Our target is the anti-anti-sigma regulatory factor of Methylomagnum ishizawai: MPIVVETLDNGTARLGVGSGMTIYEAAGLKADLLRAVAEHTELDIDLSEVAELDTAGLQLLVLAKREAVKAGHVLHLSGHSGPVREVLGLYRMESYFGDPVVLPAD

Our starting design is a 76-residue minibinder: NKEIKRFRELAVKLIQKPGSEVSKEEIKELMRLFRKLQKEKKELTEEDRKFLKLFDRAFEYFTEYNNDYFASKASQ

Co-folded model of the target and the binder:
Amino acid sequence: MPIVVETLDNGTARLGVGSGMTIYEAAGLKADLLRAVAEHTELDIDLSEVAELDTAGLQLLVLAKREAVKAGHVLHLSGHSGPVREVLGLYRMESYFGDPVVLPAD
Amino acid sequence: NKEIKRFRELAVKLIQKPGSEVSKEEIKELMRLFRKLQKEKKELTEEDRKFLKLFDRAFEYFTEYNNDYFASKASQ
Repeated sequence: MPIVVETLDNGTARLGVGSGMTIYEAAGLKADLLRAVAEHTELDIDLSEVAELDTAGLQLLVLAKREAVKAGHVLHLSGHSGPVREVLGLYRMESYFGDPVVLPAD
Repeated sequence: NKEIKRFRELAVKLIQKPGSEVSKEEIKELMRLFRKLQKEKKELTEEDRKFLKLFDRAFEYFTEYNNDYFASKASQ
């Protein structure tokens, strides 16, 4: 399933990913993420529809972050779903990407 | 359990630093530990079993991403 890229009002590209970020989607998702990171100086990956994330999916997010840093580009993750937060917690990587993931209610 | 602790340590290292600081020996150790821990997972804590479950379908992809060993093995 193709990844949808749109440009937000502030010029940030926003990438919507589908319900699965797992081994089943990995090859296509890798290609699309790397292209998006390379093509956009500021990219937001919207994780709000992600219903399942496995280690392969997490690797792709890490790869995207590393490639953005190498290019001098900015990568944001947003909309972290429950499944995404659980996986980040199991890896203790909630702060790895620099975005708010789990914020207690004030 | 020393084996799940070592597996988690390697998995965290590999996912954060793919390809640049990981040896083939570490990948082979991860592979050996995964096979053993899957056979013994009933004896692990719930949290440790959840961690292993993240690899149930993704283990080969994870190891191929961080090590060309699987690709080389397939071509031999």

Let's look at the site. The target offers a largely nonpolar surface formed by Thr55, Leu58, Val87, Leu90, Tyr91 and Met93, bordered by its charged Glu52, Arg66, Glu86 and Arg92. The binder meets it mainly with its first and third helices.

Everything here is computed rather than measured: the structures are predictions, and the effect of each substitution is inferred from them. We compare each trial with the parent, meaning the best design so far, and substitutions carry forward only when they improve on it.

## Trial 1: R57K

We begin in the binder's third helix, where Arg57 rests against the target's Tyr24 and forms a salt bridge with its Glu52. R57K on this target: a probable wash. The lysine only brushes the target's Ile23, Glu52 and Asp54. Keeping a positive charge near those acids may be enough to break even.

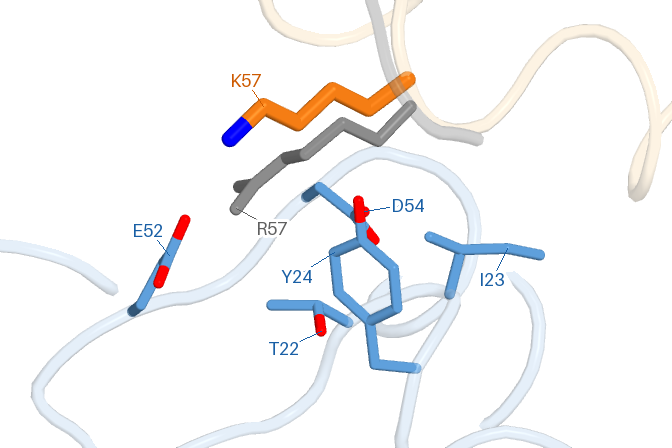
R57K near target Ile23, Tyr24, Glu52 and Asp54, with the old side chain gray, the new one orange and target residues blue. Only one of the repeated predictions is pictured each time, with dashes for its possible hydrogen bonds; the discussion ignores those that don't recur across predictions.

## Trial 2: A11Y

Over in the binder's first helix, Ala11 just grazes target Tyr91. The A11Y variant's predicted affinity sinks below the parent's. The tyrosine reaches the target's Thr55 and Tyr91 and hydrogen bonds to its Gln59, but binder Ile15 loses target Tyr91, and a backbone hydrogen bond between binder Leu54 and target Thr55 disappears. The ring seems to gain its contacts at its neighbors' expense.

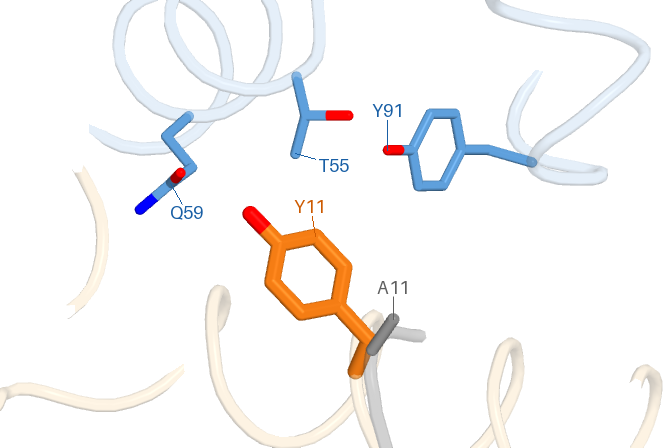
A11Y with target Thr55, Gln59 and Tyr91.

## Trial 3: F51Y

Binder Phe51, in the third helix, lies against the target's Leu90 and Tyr91. With F51Y, binding is expected to decrease relative to the parent. The ring keeps both partners, although binder Leu54 loses touch with target Leu90. We have added only a hydroxyl, so the likely cost is placing a polar group in a greasy spot.

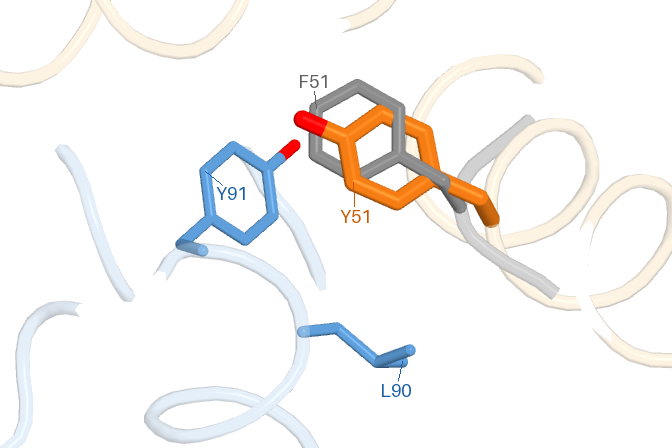
F51Y beside target Leu90 and Tyr91.

## Trial 4: I15M

From the first helix, binder Ile15 nestles among the target's Leu58, Gln59, Tyr91 and Met93. If we make I15M, the target is predicted to find an essentially unchanged partner. Methionine keeps those contacts and adds target Val62, while binder Pro18 leaves target Arg66. In this setting, one nonpolar chain can apparently stand in for another.

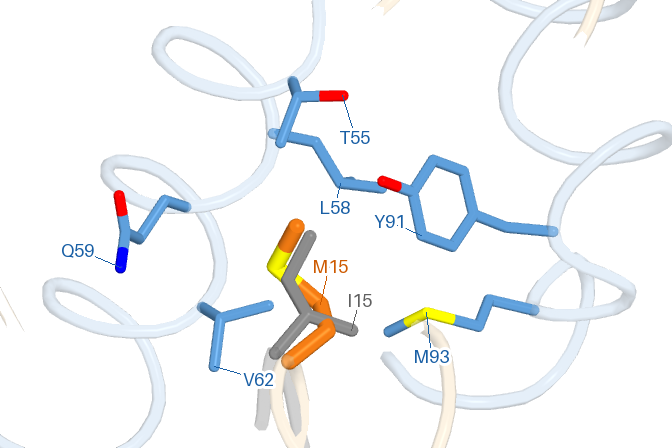
I15M among target Leu58, Gln59, Val62, Tyr91 and Met93.

## Trial 5: E40K

Now we reverse a charge at Glu40, in the binder's second helix, which has no lasting contact with the target. The prediction for E40K: a probable wash. Lysine finds no partner either, presumably because it sits too far from the interface.

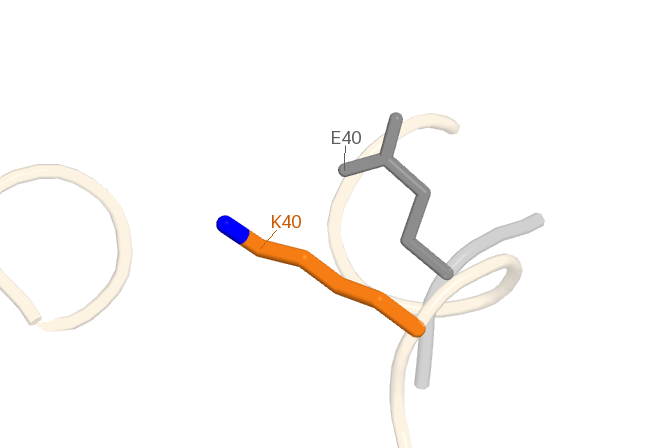
E40K, with no target residue near enough to draw.

## Trial 6: L54F

Back in the third helix, binder Leu54 makes a backbone hydrogen bond with target Thr55 and fits against the target's Val87, Leu90 and Tyr91. The L54F variant's predicted affinity falls far below the parent's. The binder can no longer be placed reliably, so we have no new contacts to read. A rigid ring may simply be too big here.

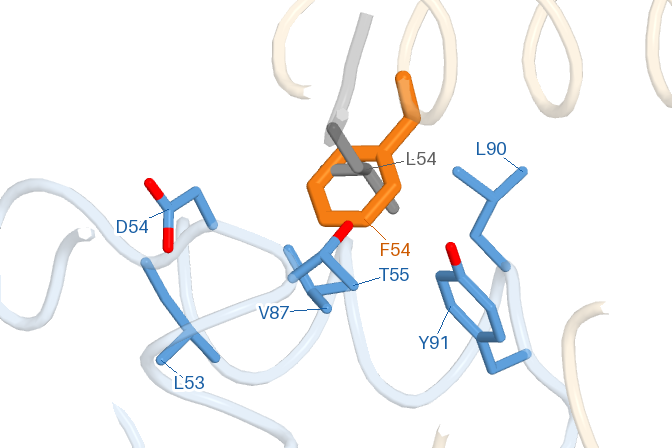
L54F with target Thr55, Val87, Leu90 and Tyr91.

## Trial 7: F55R/R57L/Y65A

Here three residues of the binder's third helix change together. Phe55 touches target Thr55 and Tyr91, Arg57 engages target Tyr24 and Glu52, and Tyr65 leans on target Gln59 and Leu63. With F55R/R57L/Y65A, binding is expected to drop sharply, and no trustworthy arrangement emerges. Losing aromatic surface and moving a charge toward nonpolar residues could both hurt, but we cannot separate the effects.

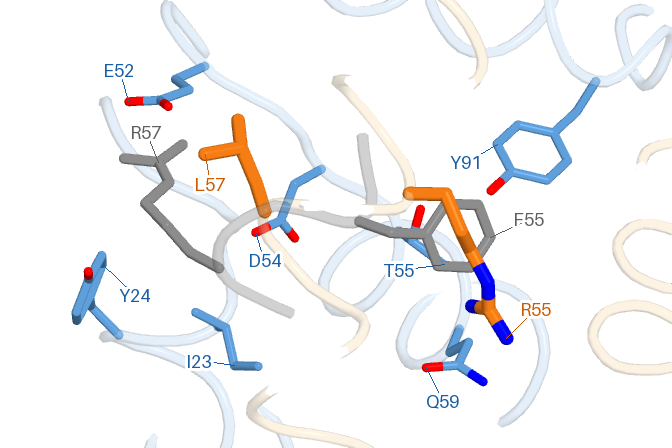
R57L and F55R near target Tyr24, Glu52, Thr55 and Tyr91.

## Trial 8: F51L/A58L/Q76P

Binder Phe51, remember, contacts target Leu90 and Tyr91. Along the same helix, Ala58 skims the target's Ile23, Asp54 and Ala56, while the binder's terminal Gln76 has no regular partner. With F51L/A58L/Q76P built in, the target should find a tighter partner, by prediction, and this becomes our parent.

The binder shifts on the target. Its Leu51 keeps the old ring's partners, its Leu58 settles against target Thr55, and its Pro76 stays free. Elsewhere, binder Leu14 gains a backbone hydrogen bond to target Gln59, and binder Arg8 now lies against target Tyr91 and Arg92. Better filling of the space beside target Thr55 is a plausible explanation, but no substitution can take the credit alone.

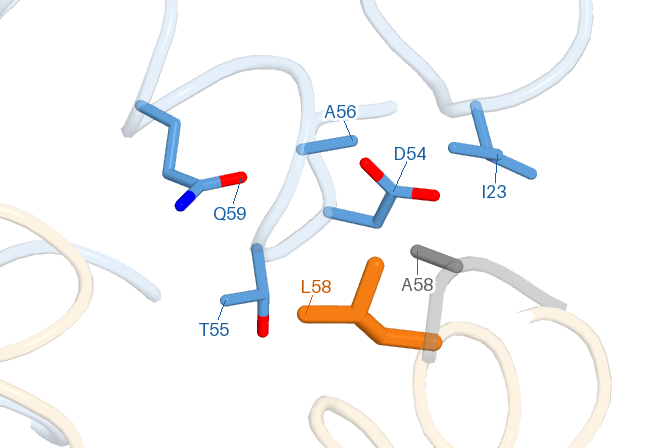
A58L near target Ile23, Asp54, Thr55, Ala56 and Gln59.

## Trial 9: L14F/L54A/F55Q

In this parent, binder Leu14 bonds through its backbone to target Gln59, binder Leu54 contacts target Val87, Leu90 and Tyr91, and binder Phe55 touches target Thr55. The prediction for L14F/L54A/F55Q: a large impairment. The new phenylalanine keeps the backbone bond and the glutamine hydrogen bonds to target Tyr91, but the alanine gives up leucine's nonpolar contacts. That lost packing is a reasonable suspect, though this trial doesn't isolate it.

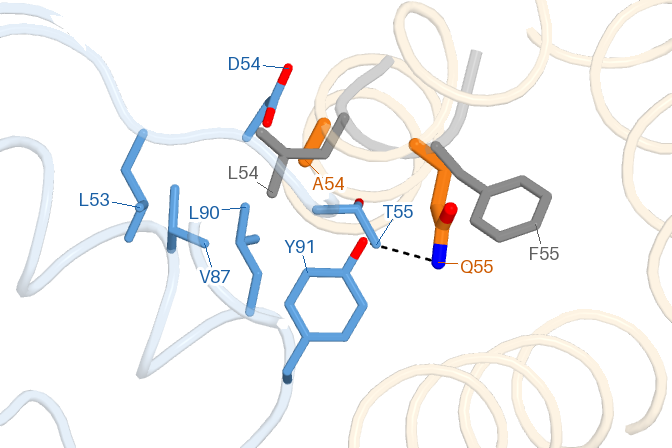
L54A and F55Q with target Thr55, Val87, Leu90 and Tyr91.

## Trial 10: Y69N

Tyr69, in the binder's fourth helix, makes no consistent contact with the target. The Y69N variant's computed affinity stays about level with the parent's. Asparagine makes no such contact either, suggesting that the ring adds little to the interface.

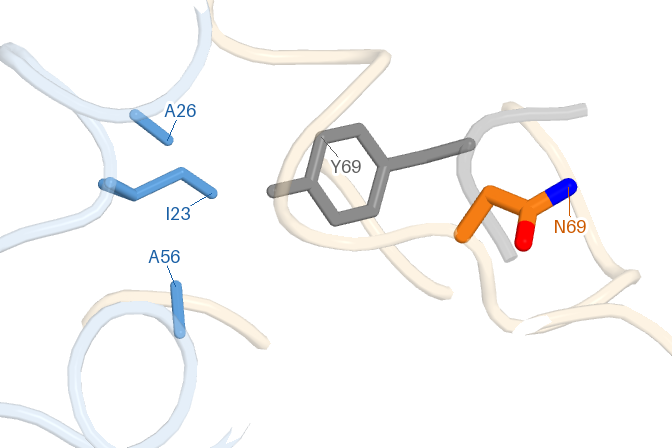
Y69N with target Ile23, Ala26 and Ala56.

## Trial 11: I15M

We return to binder Ile15, now surrounded by the target's Thr55, Leu58, Val62, Tyr91 and Met93. With I15M on this parent, binding is expected to decrease greatly. Methionine trades target Val62 for Gln59, and binder Leu14 loses its backbone bond to that glutamine. Notice that the same substitution is neutral in trial 4. The shifted interface may depend more on isoleucine's compact, branched shape.

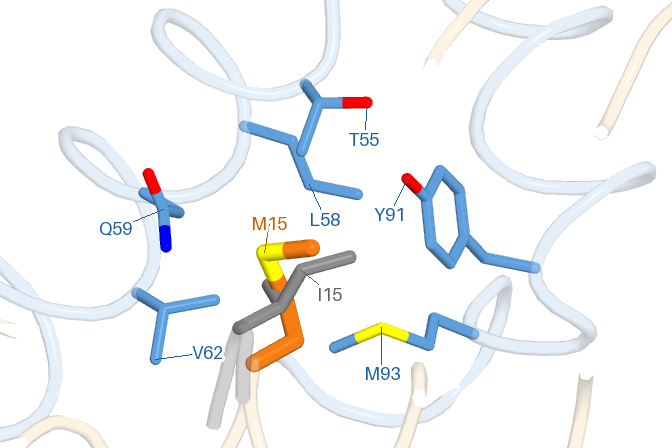
I15M among target Thr55, Leu58, Gln59, Val62, Tyr91 and Met93.

## Trial 12: L14F

Next door, binder Leu14 offers its backbone to target Gln59. If we introduce L14F alone, the target is predicted to find much the same partner. The hydrogen bond survives, as makes sense for a backbone interaction. This points toward the substitutions at binder positions 54 and 55 as the trouble in trial 9.

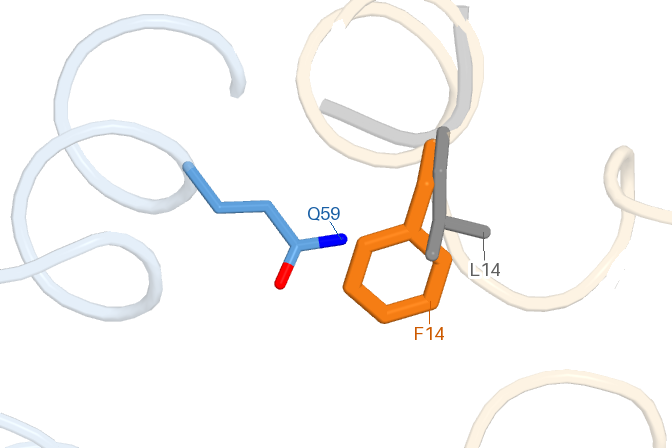
L14F beside target Gln59.

## Trial 13: E47P/R57Y/L58M

Along the binder's third helix, Glu47 touches target Leu90 and pairs with target Arg92. Binder Arg57 meets the target's Ile23, Tyr24 and Glu52, and binder Leu58 rests on target Thr55. E47P/R57Y/L58M on the target: a probable impairment.

The binder shifts, and the salt bridges from its positions 47 and 57 vanish. The tyrosine lies against target Ile23 and Asp54, and the methionine retains target Thr55. Lost charge pairing could explain the result, as could a proline in a helix.

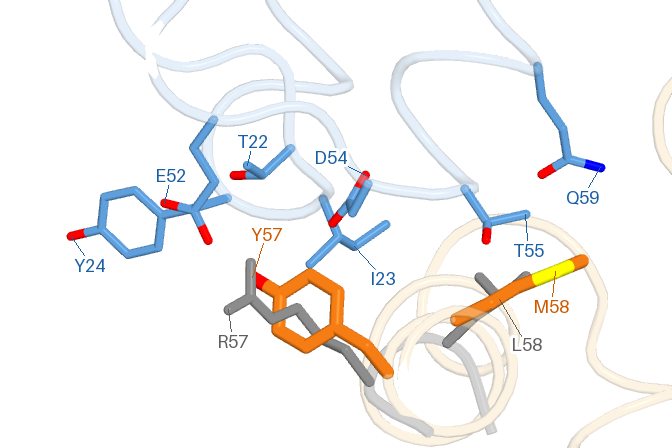
R57Y and L58M near target Ile23, Tyr24, Glu52, Asp54 and Thr55.

## Trial 14: A11I/I15F/F55Y

Binder Ala11 lightly touches target Tyr91, binder Ile15 fills the patch around target Leu58, Val62 and Met93, and binder Phe55 meets target Thr55. The A11I/I15F/F55Y variant's predicted affinity sinks far below the parent's. There is no dependable complex to inspect. All three side chains grow, so crowding is a fair guess.

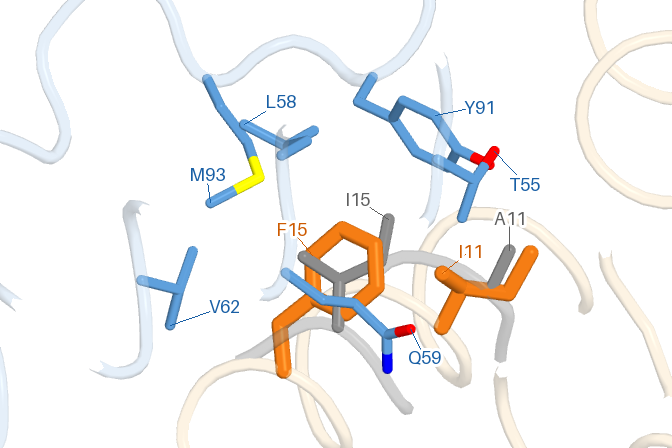
I15F and A11I with target Thr55, Leu58, Val62, Tyr91 and Met93.

## Trial 15: F55L/L58R/Y69F

The binder's Phe55 and Leu58 both press on target Thr55, while binder Tyr69 remains unengaged. With F55L/L58R/Y69F, binding is expected to fall steeply, and the binder's placement becomes uncertain. Since its position 69 tolerates asparagine, the likelier causes are the lost ring at 55 or the charge introduced at 58.

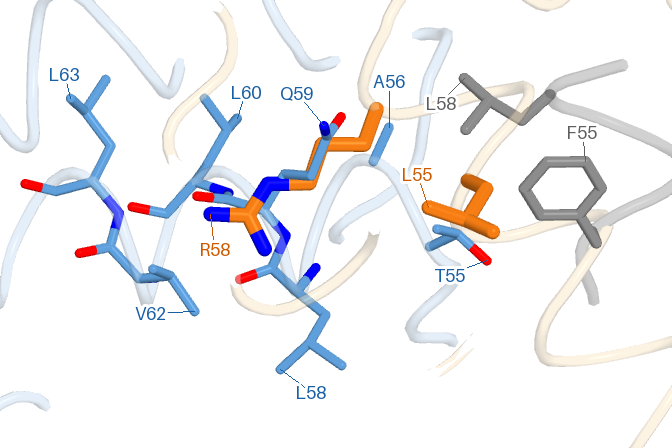
L58R and F55L, overlaid on the parent's pose, near target Thr55, Ala56, Leu58 and Gln59.

## Trial 16: L54Y

Binder Leu54 still contacts the target's Val87, Leu90 and Tyr91, with a backbone hydrogen bond to target Thr55. If we make L54Y, the target is predicted to find a much looser partner. Tyrosine gains a hydrogen bond to target Glu86 but loses target Tyr91. Taken with L54F, this suggests that aromatic rings fit poorly here, even when they bring an extra bond.

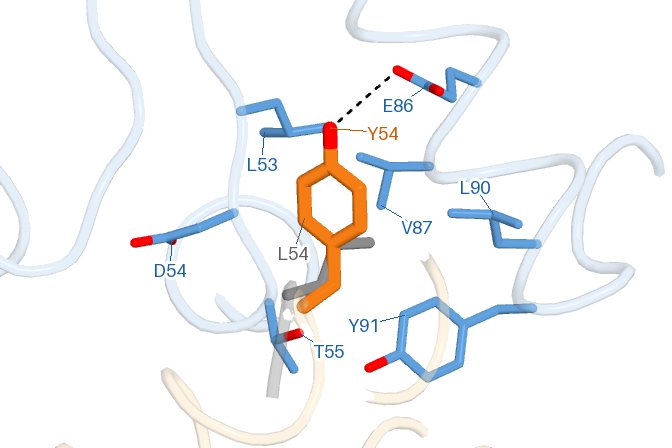
L54Y with target Thr55, Glu86, Val87, Leu90 and Tyr91.

## Trial 17: L54V

We stay with binder Leu54 and its target neighbors Thr55, Val87, Leu90 and Tyr91. L54V on the target: a probable improvement, and we carry it forward. Valine lets go of target Val87, keeps target Leu90 and Tyr91, and restores the backbone-to-backbone hydrogen bond with target Thr55, absent since trial 8. A shorter branched chain may let the backbones approach while preserving contacts that alanine cannot make.

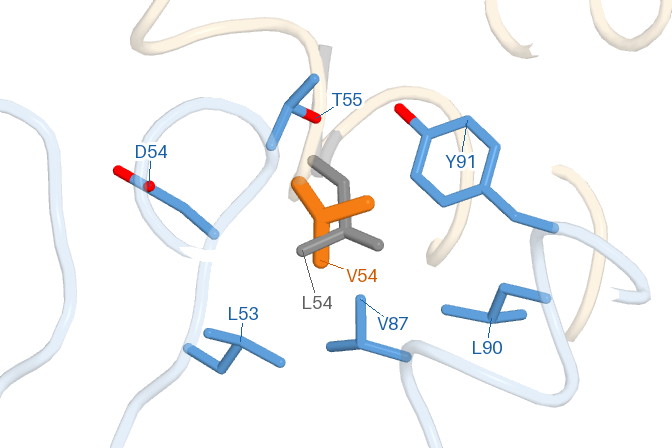
L54V with target Thr55, Val87, Leu90 and Tyr91.

## Trial 18: L51Y

One helical turn away, binder Leu51 sits against target Leu90 and Tyr91. The L51Y variant's modelled affinity drops far below the parent's. No reliable docking remains, so contacts cannot tell us why. Tyrosine now trails both phenylalanine and leucine here, which fits the idea that its hydroxyl is hard to accommodate.

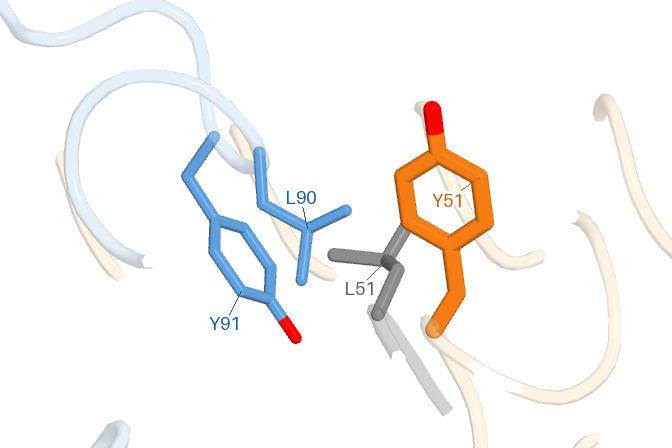
L51Y beside target Leu90 and Tyr91.

## Trial 19: R57K

In the current parent, binder Arg57 touches target Ile23 and forms salt bridges with target Glu52 and Asp54. With R57K, binding is expected to increase, and we keep the substitution. Lysine pairs with target Glu52 and lies along target Ile23 and Tyr24, while binder Phe55 regains target Thr55. This swap is neutral in trial 1, so the intervening changes may have positioned the helix where the slimmer side chain fits better.

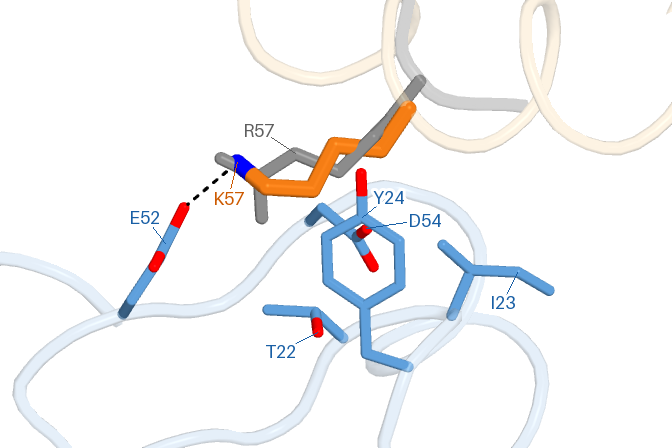
R57K near target Ile23, Tyr24, Glu52 and Asp54.

## What the predictions favor

Our best design carries F51L/L54V/R57K/A58L/Q76P and is predicted to bind far better than the starting design.

Here is its sequence: NKEIKRFRELAVKLIQKPGSEVSKEEIKELMRLFRKLQKEKKELTEEDRKLLKVFDKLFEYFTEYNNDYFASKASP

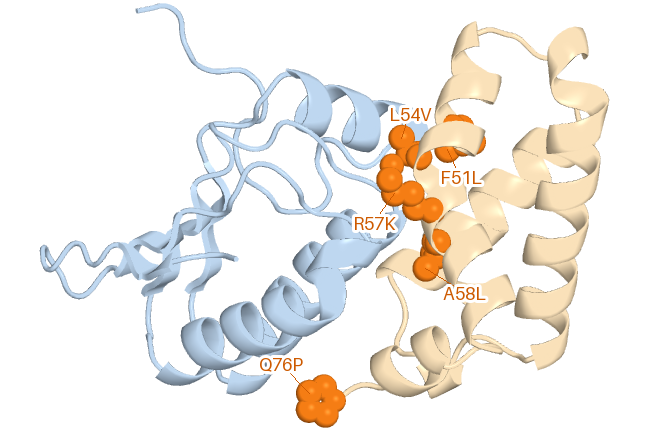
The whole complex, with the target pale blue, the binder pale orange and side chains that differ from the start as orange spheres.

So what does this target want? The predictions favor a center of modestly sized nonpolar side chains. On the binder, that means isoleucine at 15 against target Leu58, Val62 and Met93, with leucine at 51 and valine at 54 against target Leu90 and Tyr91. Binder Phe55 and Leu58 cover target Thr55, though neither position is tested alone. Backbone hydrogen bonds from binder positions 14 and 54 reach target Gln59 and Thr55, respectively.

Around that center, the favored design matches charges: binder Lys57 with target Glu52, binder Lys50 with target Glu86, and binder Glu47 with target Arg92. Binder positions 14, 40 and 69 tolerate the single substitutions tried.

The predictions disfavor tyrosine at binder positions 11 and 51, aromatic rings at 54, and combinations that put charge into the center or strip salt bridges from the rim. They also disfavor methionine at 15 once the binder has shifted, so judge every substitution in the design that will carry it.